# Side-chain preferences of a minibinder against the bacterial ribonuclease P protein

The binder covered a surface of the bacterial ribonuclease P protein component formed by helices, a short stretch of strand and neighbouring loops. Lysines and arginines dominated much of this surface, beside a patch of aromatic and aliphatic side chains.

Target sequence: MPLVVPKEEKNSPFPTKSVLSRRYSLKSTLLWGKLLSTGARIRKGPYTIIFIPHQEFNIGFIVPKRFFAKAHTRNRVKRLLREASASLMSHYRELPKAAIIVKYGNKQKSPPSLNSAIDLLKPLFLEVKNSNSAIVQPQEEQGKR

Starting minibinder, 77 residues: SEEDEEEERLARELKEKLERWKKELLSLPKATPEARKKIIKLFKTMKFMTDNAMLDDLPDLDKDFRKMFEEIKKRLQ

Co-folded model of the target and the binder:
């Protein structure tokens, strides 16, 4: 029975092209469960980021069925969120040591544009990074915009 | 796109497997009401993952579901 081993390309000090390659995906059902039950939540517009401290950078995406009934639409939005996140992470010297869920859903039930996703996710990812730099007394701030 | 169609097909296949596995587990003669609640909760969790565009993030999801299903089936006997 043949095995297909995924190939990863990692030659950059910043993983610009592979920042959201499958190696960073949240692959553990246990880790997904821990994030959903105990993760810190921050919000801006239609975006929620759920995160916990973790030994490495892991990222996953939720596109709720109640906002997007068709699977192909959910998959397209997920890929767009992945692209926006990759764009944002490409500017970091170090990826956050955090496990992260990026969740998108809004009352309009419309997919975002790439630029709007980047603009609104940017401060959320910055907050994750600032929390991860061991700020004593992290606060539930700045999700209310 | 061709990738979107493949993911939709895989999601549909997993949902059908989940429904079949749920029916089989609930029909086992030794499944108590408590076990039935746990099976339903597990099914809802697994369905949530397939319903929310998580297939790319869980490349071994079908394999993991099958393992969990077989383990539960053994424990109900």
């Amino acid at each position: 029975m043949p095995l297909v081993v995924p190939k990863e390309e990692k030659n950059s000090p910043f993983p610009t092209k592979s920042v959201l390659s499958r190696r960073y995906s949240l692959k553990s059902t246990l880790l997904w469960g821990k994030l959903l039950s105990t993760g810190a939540r921050i919000r801006k517009g239609p975006y929620t980021i759920i995160f916990i401290p973790h030994q490495e950078f892991n990222i996953g995406f939720i596109v709720p069925k109640r906002f997007f009934a068709k699977a192909h639409t959910r998959n397209r939005v997920k890929r767009l969120l992945r692209e926006a996140s990759a764009s944002l992470m490409s500017h970091y010297r170090e990826l956050p040591k955090a496990a992260i869920i990026v969740k998108y859903g809004n009352k309009q039930k419309s997919p975002p544009s790439l630029n709007s996703a980047i603009d609104l996710l940017k401060p959320l990812f910055l907050e994750v990074k600032n929390s991860n730099s061991a700020i004593v007394q992290p606060q539930e701030e700045q999700g209310k915009r | 796109s061709e990738e979107d169609e493949e993911e939709e097909r895989l999601a549909r296949e997993l949902k059908e497997k989940l429904e079949r596995w749920k029916k089989e587990l609930l029909s086992l003669p030794k499944a108590t009401p408590e076990a039935r609640k746990k099976i339903i909760k597990l099914f809802k969790t697994m369905k949530f993952m397939t319903d929310n565009a998580m297939l790319d993030d869980l490349p071994d999801l079908d394999k993991d579901f099958r393992k969990m299903f077989e383990e539960i089936k053994k424990r109900l006997q």

Each variant was built on the current lead, initially the starting design, and compared with it. All structures and outcomes described here were computed predictions, and none was tested by experiment.

## 1. Glu8Ser and Ala53Ser

With Glu8Ser and Ala53Ser, the binder's engagement with the target was predicted to be greatly impaired. Glu8, in helix 1, had rested against target Ala71, while the loop residue Ala53 had nestled among target Arg74, Asn75 and Lys78. No reliable pose emerged, and neither mutation could be blamed individually.

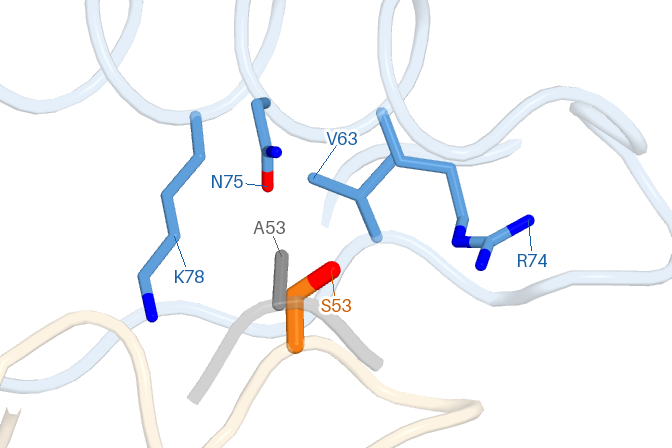
Ala53Ser is shown near target Val63, Arg74, Asn75 and Lys78, with the old side chain gray, the new one orange and target residues blue. Dashes in these pictures mark polar contacts in a single prediction; a bond that most other predictions lack is treated as absent in the text.

## 2. Glu7Tyr and Glu8Tyr

For the variant combining Glu7Tyr and Glu8Tyr, modelled binding strength shrank sharply. In helix 1, Glu7 had hydrogen-bonded to target Asn75 and Glu8 had touched target Ala71. The variant could not be placed with confidence, perhaps because two bulky rings suited this basic surface less than two carboxylates.

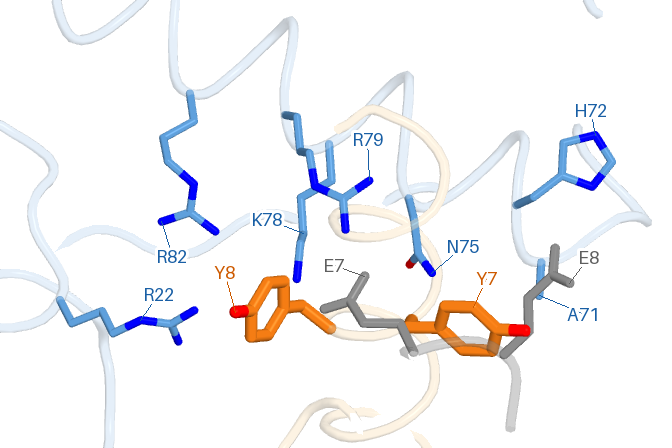
Glu7Tyr and Glu8Tyr are overlaid on the earlier pose near target Ala71, His72 and Asn75.

## 3. Lys47Asn and Asp64Gln

With Lys47Asn and Asp64Gln, the target was expected to be held far more tightly, and this variant became the current lead. Lys47, in helix 2, had sat near the like-charged target Lys65, whereas Asn47 made no lasting contact. In helix 3, Gln64 replaced an unengaged aspartate and hydrogen-bonded to target Thr29 and the backbone of Lys27 and Thr29.

The pose also shifted, moving binder Met54 from target Trp32 to Lys78 and Arg79. Relief of repulsion and the new hydrogen bonds may both have contributed.

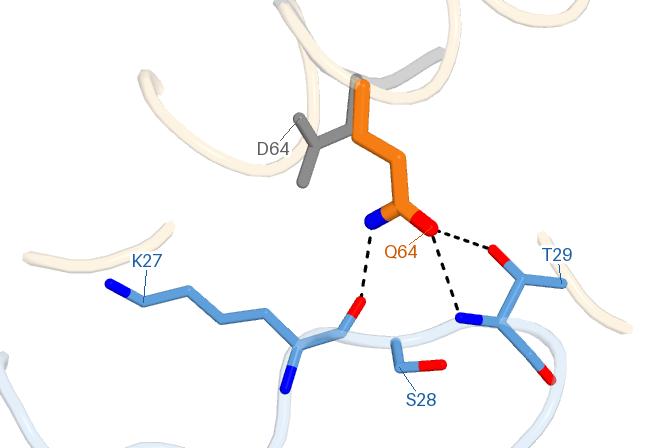
Asp64Gln is shown beside target Lys27, Ser28 and Thr29, with the old binder overlaid on the new pose.

## 4. Asp56Lys and Asp60Glu

The binder with Asp56Lys and Asp60Glu was predicted to bind far less avidly than the current lead. Both helix 3 aspartates had formed salt bridges, Asp56 with target Arg82 and Asp60 with target Arg22 and Lys27. Charge reversal beside arginines was a plausible cause, but the mutations were not separated and the pose was uncertain.

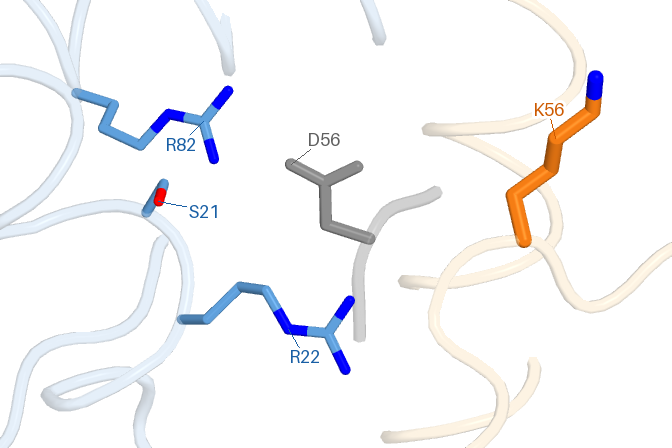
Asp56Lys is overlaid on the earlier pose near target Ser21, Arg22 and Arg82.

## 5. Asn52Tyr

Asn52Tyr was flagged for a large predicted loss of affinity. Asn52, at the end of helix 2, had lain against target Ile62. No dependable pose was found with tyrosine, whose ring may have been too large for the site.

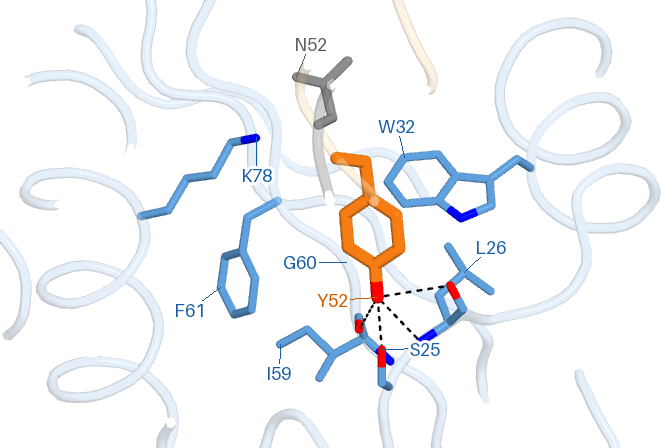
Asn52Tyr is shown near target Trp32, Phe61 and Lys78.

## 6. Asp57Glu

For the Asp57Glu variant, computed affinity rose greatly, and the mutation was carried forward. Asp57, in helix 3, had hydrogen-bonded to target Ser25, whereas Glu57 only grazed target Arg82. Binder Asn52 gained hydrogen bonds with target Phe61 and Lys78, and binder Met68 met target Leu30, although two salt bridges elsewhere were lost. The longer side chain may have helped indirectly, since its own contact explained little.

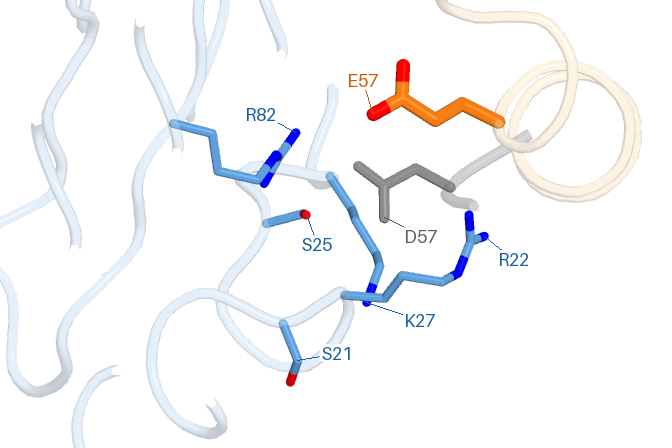
Asp57Glu is shown with target Arg22, Ser25, Lys27 and Arg82.

## 7. Glu7Ser and Ala53Trp

When the binder took on Glu7Ser and Ala53Trp, its modelled engagement was severely impaired. Glu7 had hydrogen-bonded to target Asn75, and Ala53 had lightly touched target Lys78. Serine may have been too short or tryptophan too bulky for the loop, but no trustworthy pose was available to distinguish these explanations.

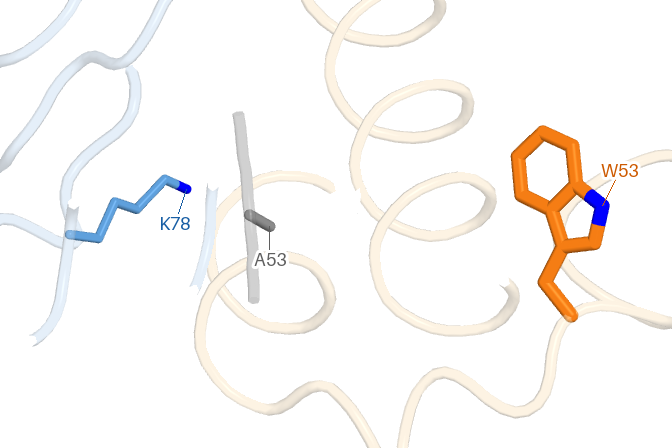
Ala53Trp is overlaid on the earlier pose beside target Lys78.

## 8. Glu7Gln

For the Glu7Gln variant, the predicted strength of binding shrank. The hydrogen bond from Glu7 to target Asn75 gave way to glancing contacts with target Ala71 and Asn75. Because glutamine is close to glutamate in size, the result suggested that the negative charge mattered.

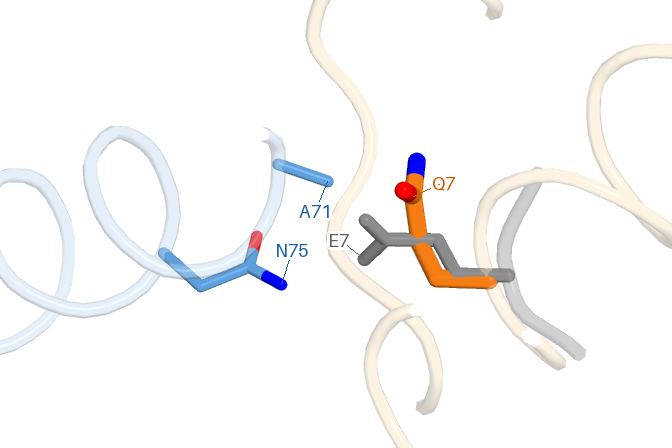
Glu7Gln is shown beside target Ala71 and Asn75.

## 9. Met54Asp and Asp56Gly

With Met54Asp and Asp56Gly, the target was expected to be held about equally tightly, and the current lead was retained. The loop residue Met54 had lain across target Asn75, Lys78 and Arg79, whereas Asp54 kept the Asn75 contact and formed a salt bridge with Lys78. Charge pairing may have offset the lost packing. Binder position 56 had no persistent contact in either design.

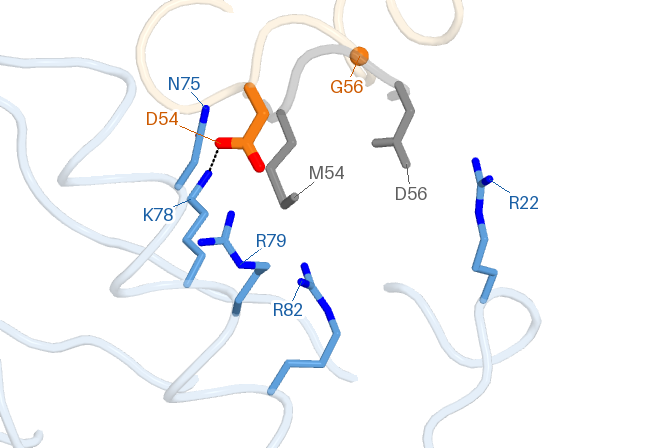
Met54Asp and Asp56Gly are shown with target Arg22, Asn75, Lys78, Arg79 and Arg82.

## 10. Thr45His and Met54Leu

The binder with Thr45His and Met54Leu was predicted to bind much less avidly than the current lead. Thr45, in helix 2, had fitted against target Thr29, Trp32 and Gly33, of which histidine retained only Gly33. Leu54 kept target Lys78 but exchanged Asn75 and Arg79 for Arg82. Either change in packing could have been responsible.

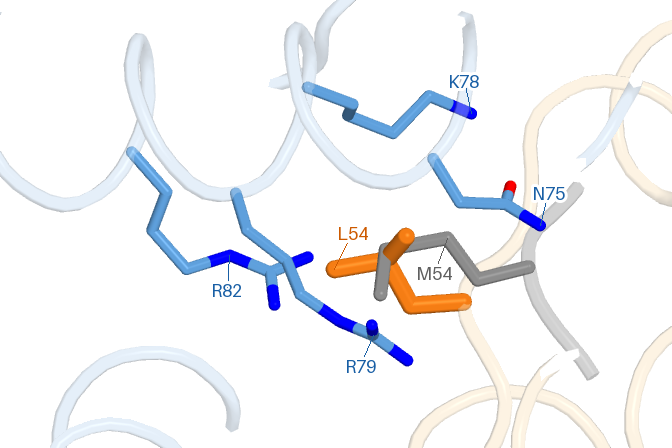
Met54Leu is shown among target Asn75, Lys78, Arg79 and Arg82.

## 11. Met49Tyr

The prediction for Met49Tyr signalled a large loss of affinity. Met49, in helix 2, had contacted target Thr29 and Trp32. Tyrosine kept both, touched target Lys27 and hydrogen-bonded to the target backbone at Leu26 and Lys27, so the contacts did not explain the result.

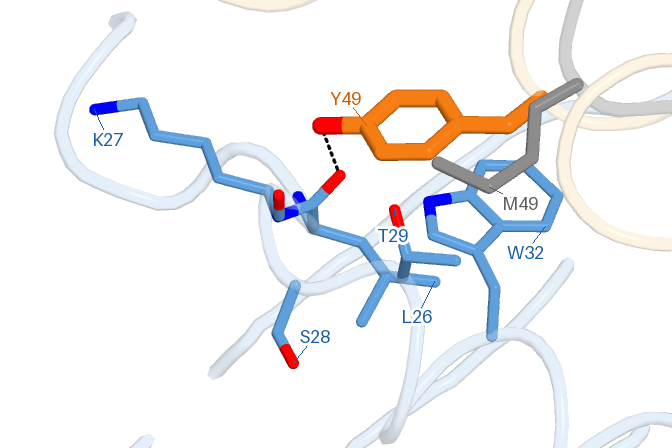
Met49Tyr is shown with target Leu26, Lys27, Thr29 and Trp32.

## 12. Phe48Ile

For the Phe48Ile variant, computed affinity rose, making it the current lead. Phe48, in helix 2, had contacted target Trp32, Leu36 and Ile62, and isoleucine retained the latter two. Binder Asp4 gained a hydrogen bond to target Asn75 and a salt bridge with Arg79, while binder Asn52 lost its bonds to target Phe61 and Lys78. The smaller, branched side chain may have let the binder settle more favorably.

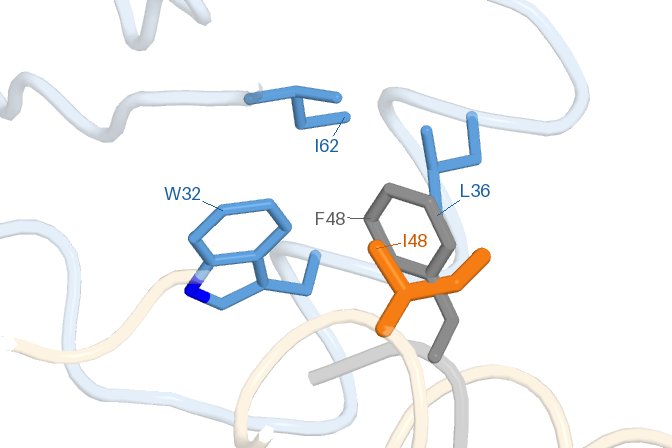
Phe48Ile is shown against target Trp32, Leu36 and Ile62.

## 13. Lys15Glu

When the binder took on Lys15Glu, its predicted engagement was essentially preserved, and the mutation was not kept. In helix 1, a like-charge approach to target Lys65 became a salt bridge. Any benefit may have been cancelled by the loss of binder Asp4's packing against target Asn75 and binder Asp51's backbone hydrogen bond to target Arg74.

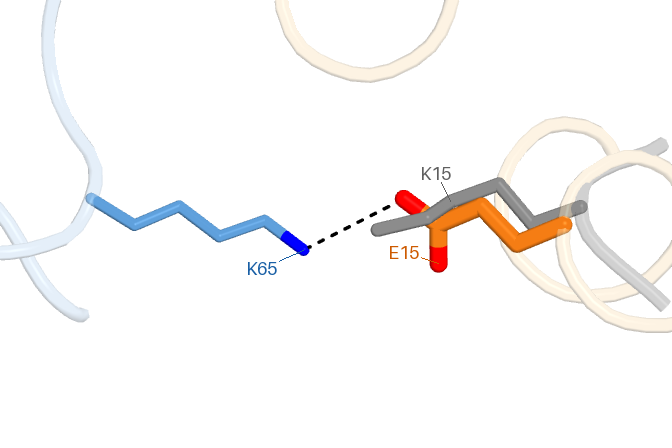
Lys15Glu is shown beside target Lys65.

## 14. Asp51Glu

For the Asp51Glu variant, modelled binding strength persisted at about the same level, leaving the current lead in place. Both helix 2 residues lay against target Lys65 and bonded through their backbone to target Arg74. Only aspartate formed a salt bridge with Lys65, which suggested that this bridge contributed little.

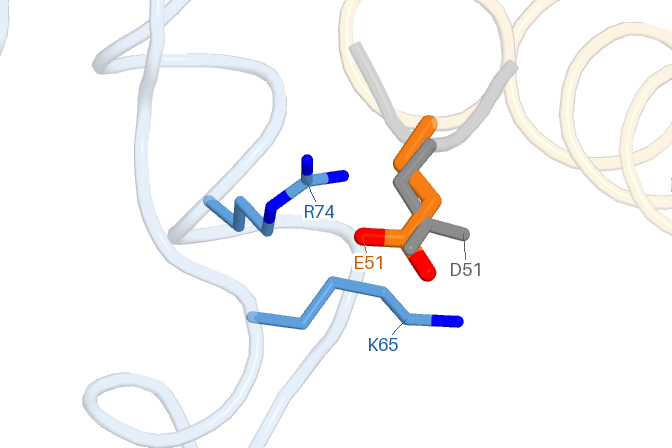
Asp51Glu is shown with target Lys65 and Arg74.

## 15. Thr45Gln

With Thr45Gln, the target was expected to be held far more weakly. Thr45 had rested on target Trp32, whereas glutamine met Gly33 instead, and binder Asp4 lost its hold on target Asn75. Histidine had also lost the Trp32 contact, suggesting that compact threonine fitted this ring better than larger side chains.

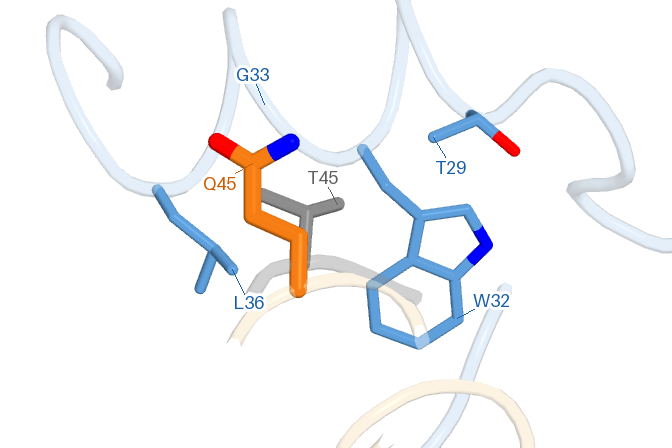
Thr45Gln is shown near target Thr29, Trp32, Gly33 and Leu36.

## 16. Leu42Ile

The binder with Leu42Ile was predicted to bind about as avidly as the current lead and did not replace it. Leu42, in helix 2, had skimmed target Thr29 and Leu30, while isoleucine sat more firmly against Thr29. This apparently peripheral position tolerated either isomer.

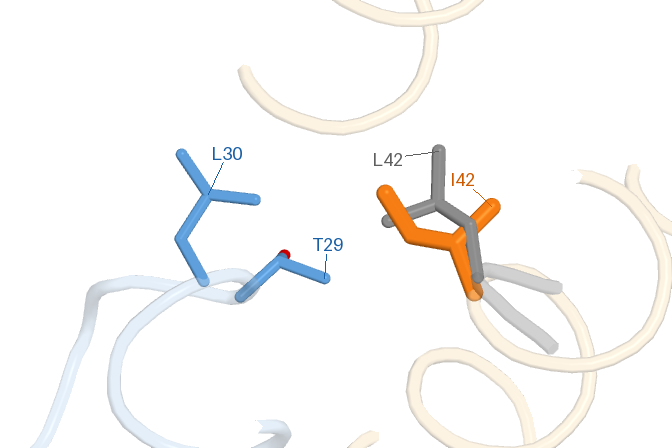
Leu42Ile is shown beside target Thr29 and Leu30.

## 17. Asn52Tyr in a different background

Asn52Tyr, now alongside Glu57 and Ile48, was flagged for a large predicted loss of affinity. Asn52 had contacted target Phe61 and Ile62 and hydrogen-bonded to Arg74, the Val63 backbone and, through its own backbone, Arg82. Tyrosine lay against target Ile62, Val63 and Pro64, with only a backbone hydrogen bond to Lys78. Together with variant 5, this suggested that a ring could not replace the small amide.

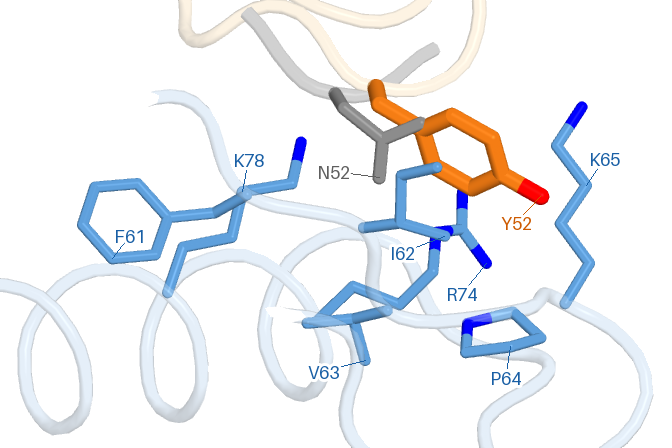
Asn52Tyr is shown among target Phe61, Ile62, Val63, Pro64, Arg74 and Lys78.

## The best design and the target's preferences

The best design was variant 12, which carried Lys47Asn, Phe48Ile, Asp57Glu and Asp64Gln. It was predicted to bind far better than the starting design, with a confidently modelled interface.

Final sequence: SEEDEEEERLARELKEKLERWKKELLSLPKATPEARKKIIKLFKTMNIMTDNAMLDELPDLDKQFRKMFEEIKKRLQ

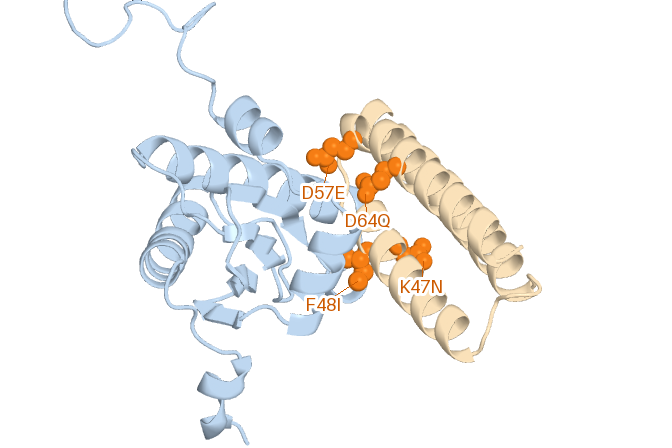
The final complex is shown with the target pale blue, the binder pale orange and side chains differing from the start as orange spheres.

The predictions favored a binder whose helix 2 covered the target's nonpolar patch without aromatic bulk: compact Thr45 on target Trp32, branched Ile48 on target Leu36 and Ile62, and flexible Met49 on target Thr29 and Trp32. They also favored a small hydrogen-bonding amide at binder position 52 and, as a pair, neutral Asn47 and a Gln64 able to reach the target backbone at Lys27 and Thr29.

Around this core, acidic side chains matched the basic surface, with binder Asp4, Glu7, Asp56 and Glu57 pairing with target Arg79, Lys78, Arg22 and Arg82, respectively. Single mutations supported glutamate at positions 7 and 57, whereas positions 15, 42 and 51 tolerated the alternatives tried. The predictions argued against tyrosine at 49 or 52, larger side chains at 45 and neutralizing Glu7. Less certainly, because these came only in paired mutations, they also disfavored enlarging Ala53 or placing a positive charge at 56.